# Side-chain requirements of a minibinder against a bacterial WD40/YVTN/BNR-like repeat protein

The binder covers a stretch of β-strands and adjoining loops on a bacterial WD40/YVTN/BNR-like repeat-containing protein. This surface presents aromatic and aliphatic side chains bordered by charged ones. The binder is a helical minibinder of 90 residues. All structures and binding outcomes described here are computational predictions, not measurements.

Target sequence: MEKDVLWTGSDDGLIHVSKDGGKNWENVTPPDAGKWMMWNCVDTDPFKKGTAYFAGTKYKLDDFAPYLYKTEDYGKTWKKIVTGIPAMHFTRAIRADKKRAGLLYAGTEYGMYISYDDGANWQSFQLNL

Starting binder sequence: SLESIRSKFRELFVKFTGDGEFADEFIDIMIEFLSSGPDLDDEAIEKFERKLNRFRRKFKDSGFILKAKNEEDIIEFQEAFFNFFDAINQ

Backbone model:
Amino acid sequence: MEKDVLWTGSDDGLIHVSKDGGKNWENVTPPDAGKWMMWNCVDTDPFKKGTAYFAGTKYKLDDFAPYLYKTEDYGKTWKKIVTGIPAMHFTRAIRADKKRAGLLYAGTEYGMYISYDDGANWQSFQLNL
Amino acid sequence: SLESIRSKFRELFVKFTGDGEFADEFIDIMIEFLSSGPDLDDEAIEKFERKLNRFRRKFKDSGFILKAKNEEDIIEFQEAFFNFFDAINQ
């Protein structure tokens, strides 16, 4: 966890970062995320400064697609990291493993997914529950 | 503690599947993978995937059918996964 770096996501679709322990906040919302994203979960990368992962949903708008985003530069740029997650498996949670670099977990409405390559590809990882 | 977190995860697994032995097998597979060291290499990943696929086939062949009844059940089960992973990594 990087000292004094804090992240927030909200159900109005905005993401903010603070680099000074919450004194000042910058809007760093991914431009391609669109309006009305509900950001459900955030985690940071214990191995890389400036890196955070956000999981969001739009299912209340009848959009059941997965939405996972990664930044490596404090939100200046983002990548959507959903390759391998089916189009109807909307994402509620994301976690970076604390001991193994590049290992991520994602929770969806239809099961858990794992990535061994920092979110570039996802595999189904548990029973569909 | 790890013991109490494992017990809570096992309880939820039994609640949804009816079988504690499958919970124990899954837990053992995860601990083995997460104990193989901090570096992810292709051999460790392939071994983990083979064990997971064998486990999933055994679960399916046993006739256990698990159906989440609502959003809260899914969230509870996924939170138990994350708590369990955090405990292993401590």

Each round mutates the incumbent, the best design so far, and is judged against it. Mutations always refer to the binder.

## The strand surface and its flanking loops

Round 1 tests F48M+R56Y+I74F. F48 rests on target Y116, R56 hydrogen-bonds to the backbone of target S124, and I74 grazes target T108, E109 and L129. With these mutations in place, predicted binding is far weaker than for the starting design. No reliable bound arrangement emerges, so contacts cannot show which change is responsible.

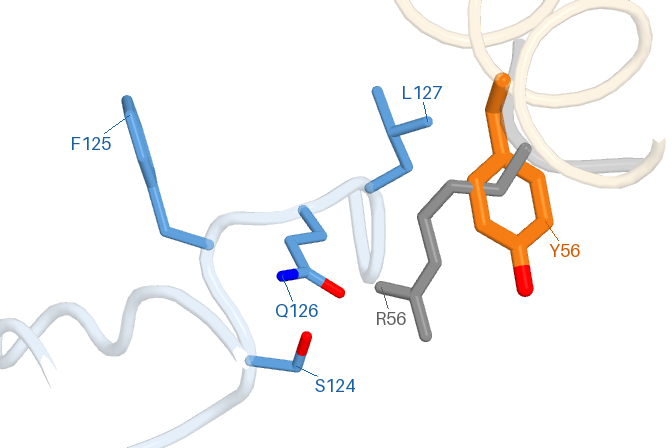
R56Y beside target S124, F125, Q126 and L127, with the old side chain gray, the new one orange and target residues blue. These views use one predicted model apiece and draw its polar contacts as dashes; the discussion ignores those that don't recur across predictions.

Round 2 tests F33M+L52K+F81I. F33 lies against target L103 and Y116, L52 against target F125, and F81 against target M112, F125 and Q126. Once these are mutated, the binder is expected to grip far more loosely. Its placement becomes uncertain, plausibly because rings are removed and a charge enters a hydrophobic patch.

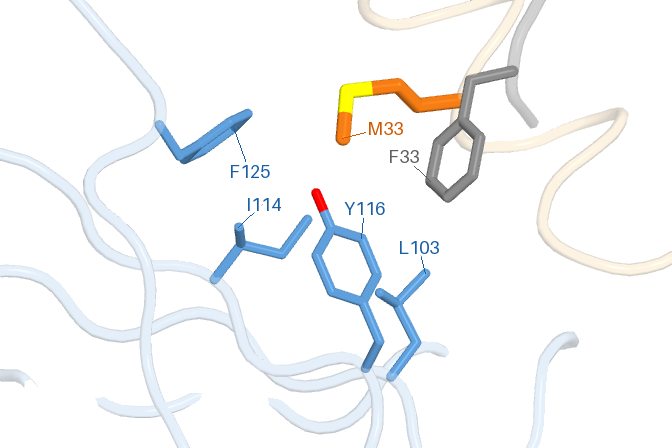
F33M, overlaid on the earlier design's pose, with target L103, I114, Y116 and F125.

Round 3 tests L40T+F77V+F82I. L40 contacts target R100, L103 and Y116, F77 contacts target L129, and F82 covers target A93, R95 and M112. Predicted binding after these mutations is greatly reduced. T40 only brushes target R100, V77 has no stable partner, I82 retains just target R95, and binder N89 loses its hydrogen bond to target R100. The smaller side chains probably leave the surface poorly covered.

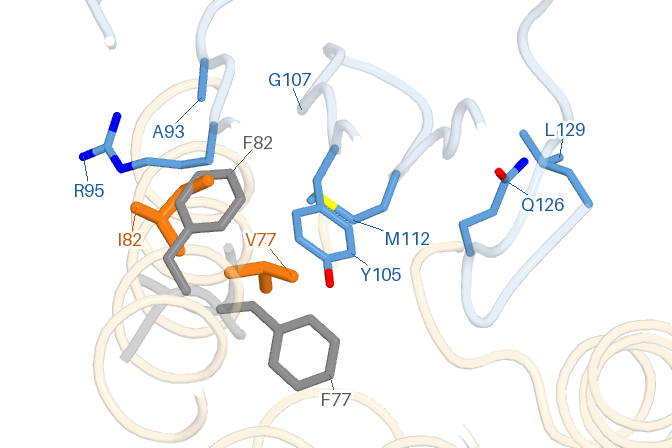
F82I+F77V with target A93, R95, M112 and L129.

Round 4 tests L34F+P38A. L34 meets target R100 through packing and a backbone hydrogen bond, while P38 skims target K99 to A101. Incorporating the pair is predicted to reduce affinity. F34 lies on target L103 and Y105 instead. Target R100 gains hydrogen bonds from binder F33, S36 and A38 but loses those from L34 and N89, and binder F26 leaves target F125. The rearrangement apparently costs more than it returns.

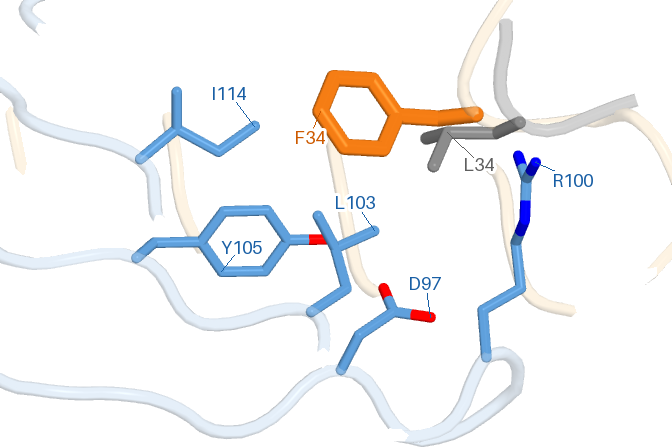
L34F with target R100, L103 and Y105.

## The patch around target Y116 and F125, and the helix 4 contacts

Round 5 tests F26I+F33L+I45V. F26 sits on target F125, F33 on target L103 and Y116, and I45 on target Y116. When introduced into this binder, the mutations severely impair modelled binding. No dependable complex results, suggesting that hydrophobic character cannot make up for lost size and shape across these positions.

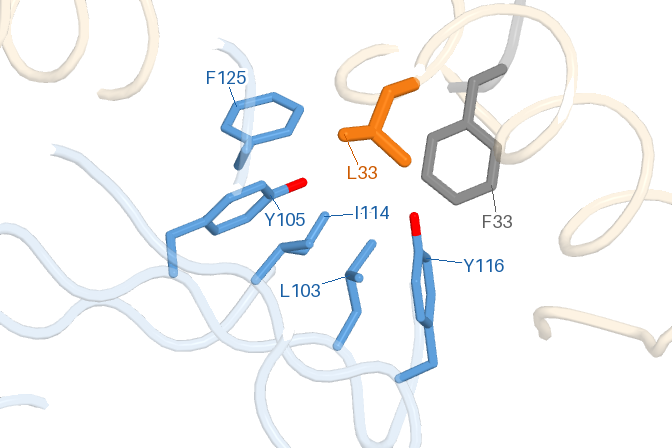
F33L with target L103, Y105, I114, Y116 and F125.

Round 6 tests F33L+F59M+Q78W. F33 contacts target L103 and Y116, and F59 target L127. Q78 lies against target G107 and M112 and hydrogen-bonds to the T108 backbone. The predicted effect, relative to the incumbent, is to reduce binding. W78 preserves the glutamine's contacts and adds target G111, but L33 makes only glancing contact and M59 disengages. Binder L40, F55 and F82 also lose packing, so losses across the interface seem to outweigh any local gain.

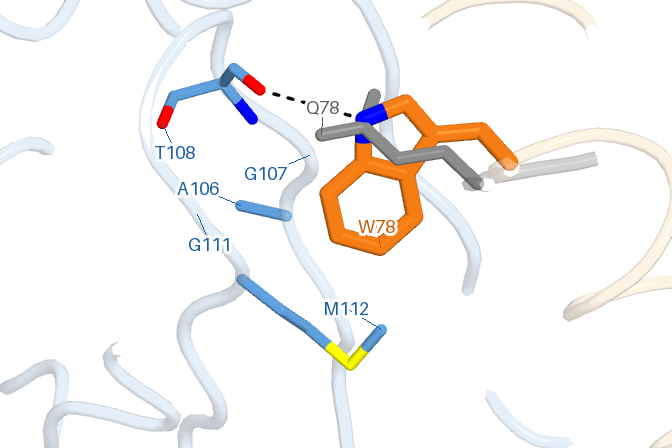
Q78W with target G107, T108, G111 and M112.

Round 7 tests F26R+L40V+F48L. F26 contacts target F125, L40 spans target R100, L103 and Y116, and F48 also meets Y116. With these mutations in place, computed binding is far weaker. The binder cannot be placed reliably; a charge beside target F125 and thinner packing around Y116 may both contribute.

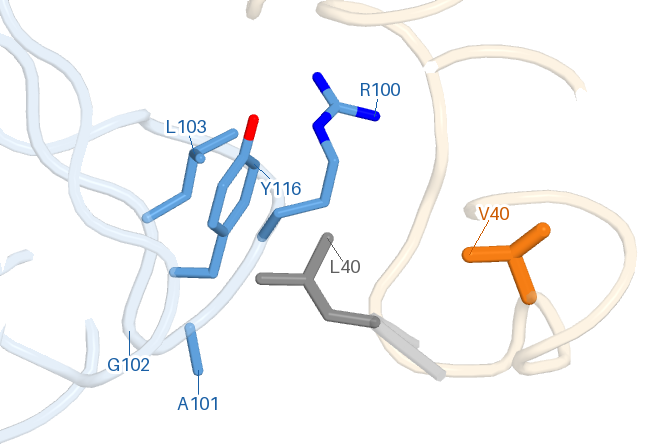
L40V, overlaid on the earlier design's pose, with target R100, L103 and Y116.

Round 8 tests F33I+L52F+F77H. F33 rests on target L103 and Y116, L52 on target F125, and F77 on target L129. Once the changes are made, the expected grip is much looser. No trustworthy complex is available to explain this, although the other variants lacking F33 also fare poorly.

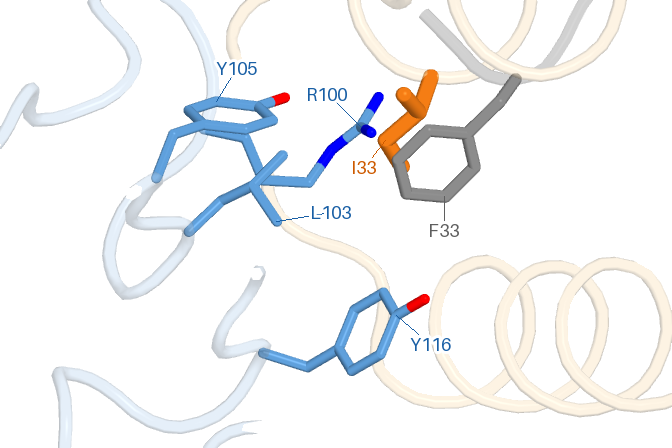
F33I with target R100, L103, Y105 and Y116.

## The edge at target L129

Round 9 tests A68F+F77Y. A68, in a binder loop, has no stable target contact, and F77 touches target L129. Predicted binding afterward is essentially unchanged, and the starting design remains the incumbent. F68 now covers target L129 while Y77 lies against target Q126, possibly an even exchange.

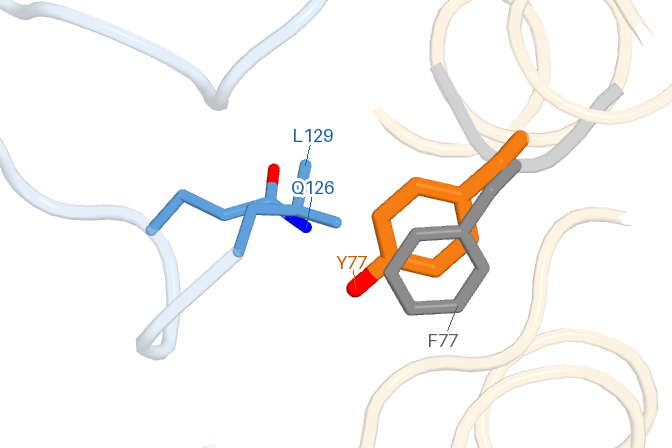
F77Y with target Q126 and L129.

## Target Y105 and the D97 to R100 loop

Round 10 tests F82G+N89H. F82 covers target A93, R95 and M112. N89 hydrogen-bonds to target D97 and R100 and meets K99 through packing and a backbone hydrogen bond. Incorporating the pair is predicted to reduce affinity sharply, and the bound position is uncertain. Glycine removes packing and may destabilize helix 4, while histidine may not reproduce asparagine's bonding geometry.

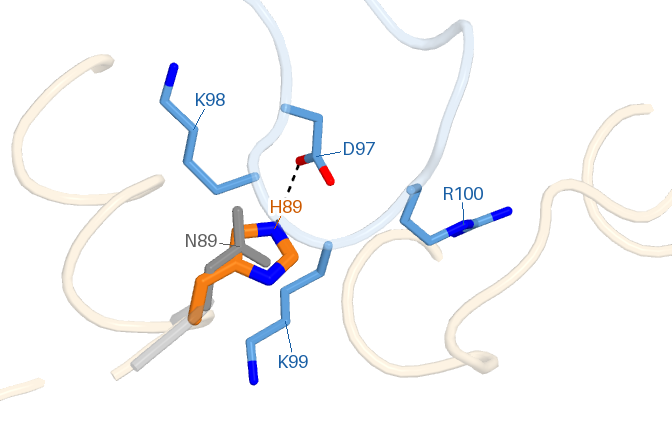
N89H with target D97, K98, K99 and R100.

Round 11 tests M30F+F85V. Both original residues touch target F125, and F85 also touches target Y105. When introduced together, the mutations improve predicted binding, and this variant becomes the incumbent. F30 lies on target F125 and V85 retains Y105. Binder F48, F77 and F81 gain contacts with target I114, M112 and Y105, respectively. Moving aromatic bulk from helix 4 to helix 2 may let the binder settle closer, though neither mutation is tested alone.

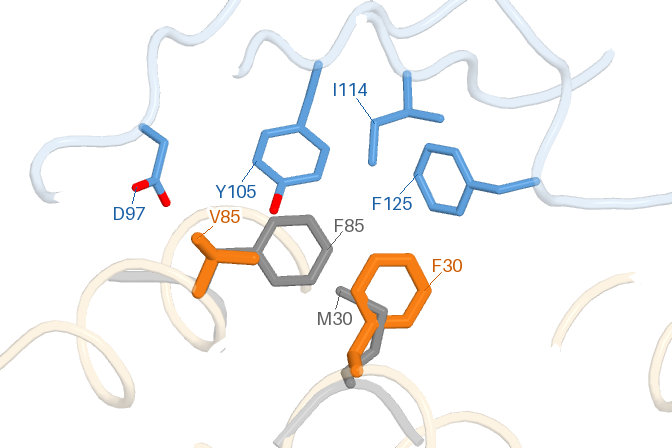
M30F+F85V with target D97, Y105, I114 and F125.

Round 12 adds F33E+A68L+V85Y to this incumbent. F33 contacts target L103 and Y116, A68 grazes target L129, and V85 rests on target Y105. The modelled effect is a large reduction in binding. L68 reaches target L129, and Y85 contacts target R95 and Y105 and hydrogen-bonds to D97. However, E33 disengages, and backbone hydrogen bonds near the end of helix 2 shift from target R100 to K99. A carboxylate facing a hydrophobic site is a likely liability.

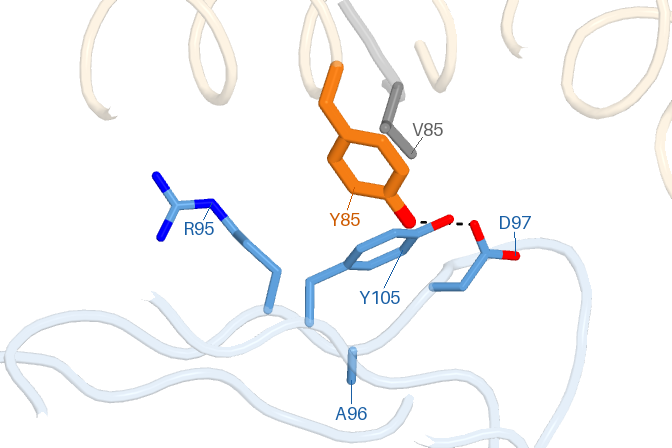
V85Y with target R95, A96, D97 and Y105.

## The strand through target S124 and the interface rim

Round 13 tests F48M+L52K. F48 now contacts target I114 and Y116, and L52 contacts target F125. With the pair in place, predicted binding is weaker than for the incumbent. M48 scarcely reaches target Y116. K52 hydrogen-bonds to the backbone of target S124, but binder R56 loses its bond there, so packing appears to be surrendered for little polar gain.

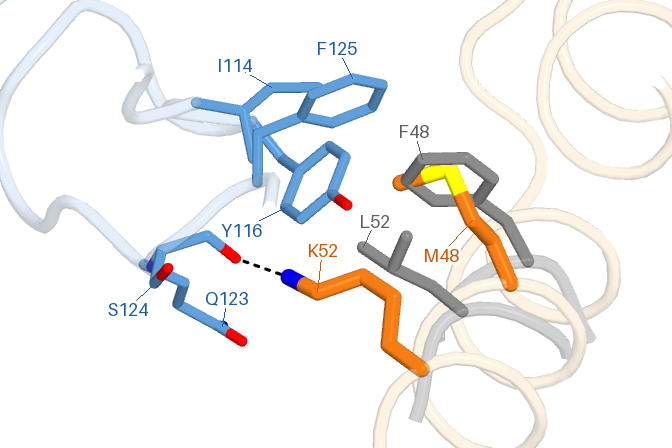
F48M+L52K with target I114, Y116, S124 and F125.

Round 14 tests D39E+F55W+D86E. In the incumbent, D39 and F55 have no persistent target contact, and D86 brushes target K98. Once these mutations are made, the binder is expected to grip more tightly, and all three are carried forward. E39 only grazes target R100, while W55 and E86 lack stable partners. Hydrogen bonds appear from binder R56 to target S124 and from binder E71 to target Y59. The benefit may be indirect, since the mutated residues' own contacts do not explain it.

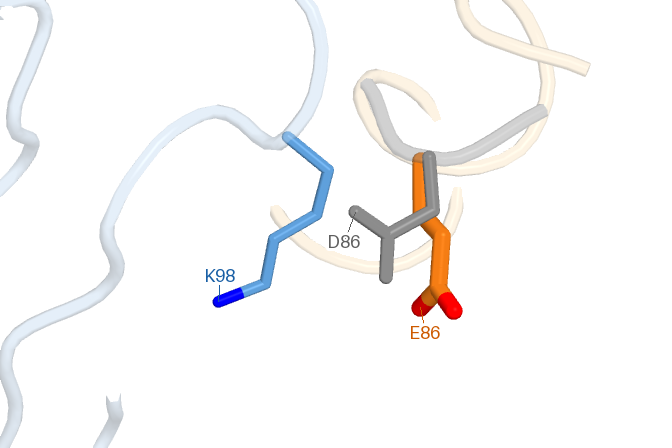
D86E with target K98.

Round 15 tests L34I+P38Q+F81Y. L34 engages target R100, P38 skims target K99 and R100, and F81 covers target Y105, M112 and F125. Computed binding after these mutations is greatly reduced. I34 and Q38 keep their predecessors' contacts, whereas Y81 loses target Y105. Binder F48 shifts from target I114 to F125, and binder W55 and F59 reach target L127. A hydroxyl in the hydrophobic center may be costly, although F81Y is not isolated.

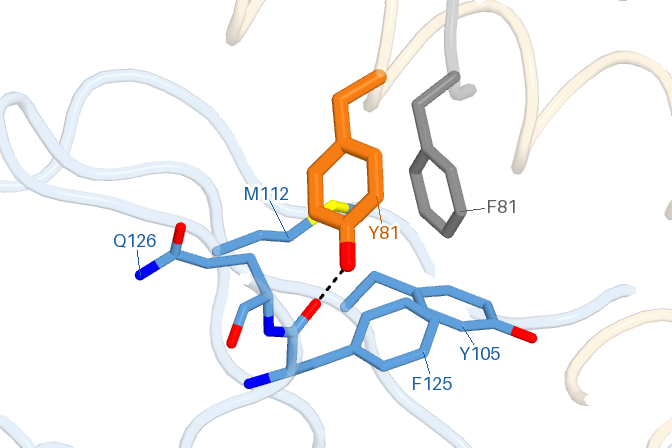
F81Y with target Y105, M112, F125 and Q126.

Round 16 tests G37S+I74V. G37 makes a backbone hydrogen bond to target R100, and I74 rests on target E109. Incorporating the pair is predicted to leave affinity about the same, so the incumbent stays. S37 lacks the hydrogen bond and V74 retains target E109, suggesting that these rim positions allow small changes.

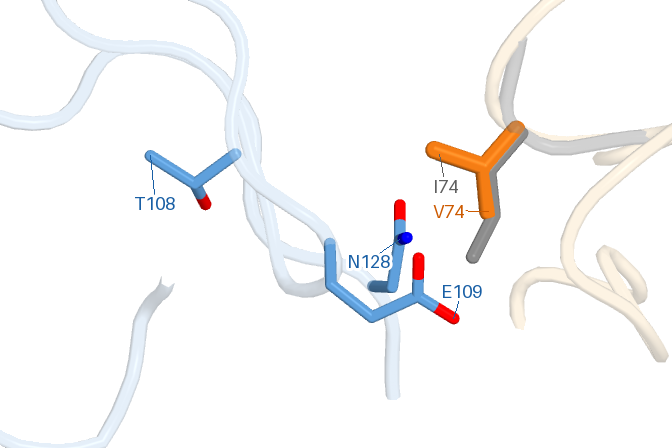
I74V with target T108, E109 and N128.

## The whole interface

The best design carries M30F+F85V from round 11 and D39E+F55W+D86E from round 14. It is predicted to bind far better than the starting design, with a confidently modelled interface.

Final binder sequence: SLESIRSKFRELFVKFTGDGEFADEFIDIFIEFLSSGPELDDEAIEKFERKLNRWRRKFKDSGFILKAKNEEDIIEFQEAFFNFVEAINQ

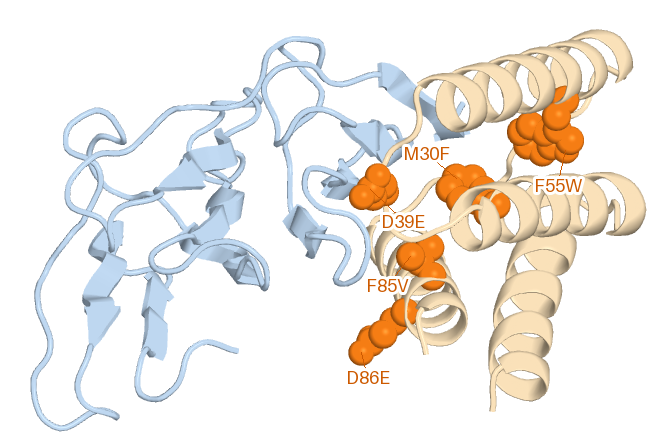
The final complex, with the target pale blue, the binder pale orange and side chains that differ from the start as orange spheres.

The predictions favor a closely fitted hydrophobic center. Binder F26, F30, L52 and F81 surround target F125, while binder F33, L40, I45 and F48 cover the region around target Y116. Binder F82 spans target A93, R95 and Y105. Larger is not always preferred, since valine at 85 is favored when paired with phenylalanine at 30.

Around this center, the favored design supplies polar partners. Binder E49, R56 and Q78 hydrogen-bond to target Y116, S124 and T108, respectively, and binder N89 ties down the target's D97 to R100 loop. Binder E71 and E79 form salt bridges with target R92 and R95. Binder positions 37, 68, 74 and 77 tolerate some substitutions.

Because mutations come in groups, preferences at individual positions remain inferences. Overall, the predictions disfavor replacing phenylalanine at binder positions 33, 48, 81 or 82, shortening L40, placing charges at 26, 33 or 52, and trading central packing for additional hydrogen bonds.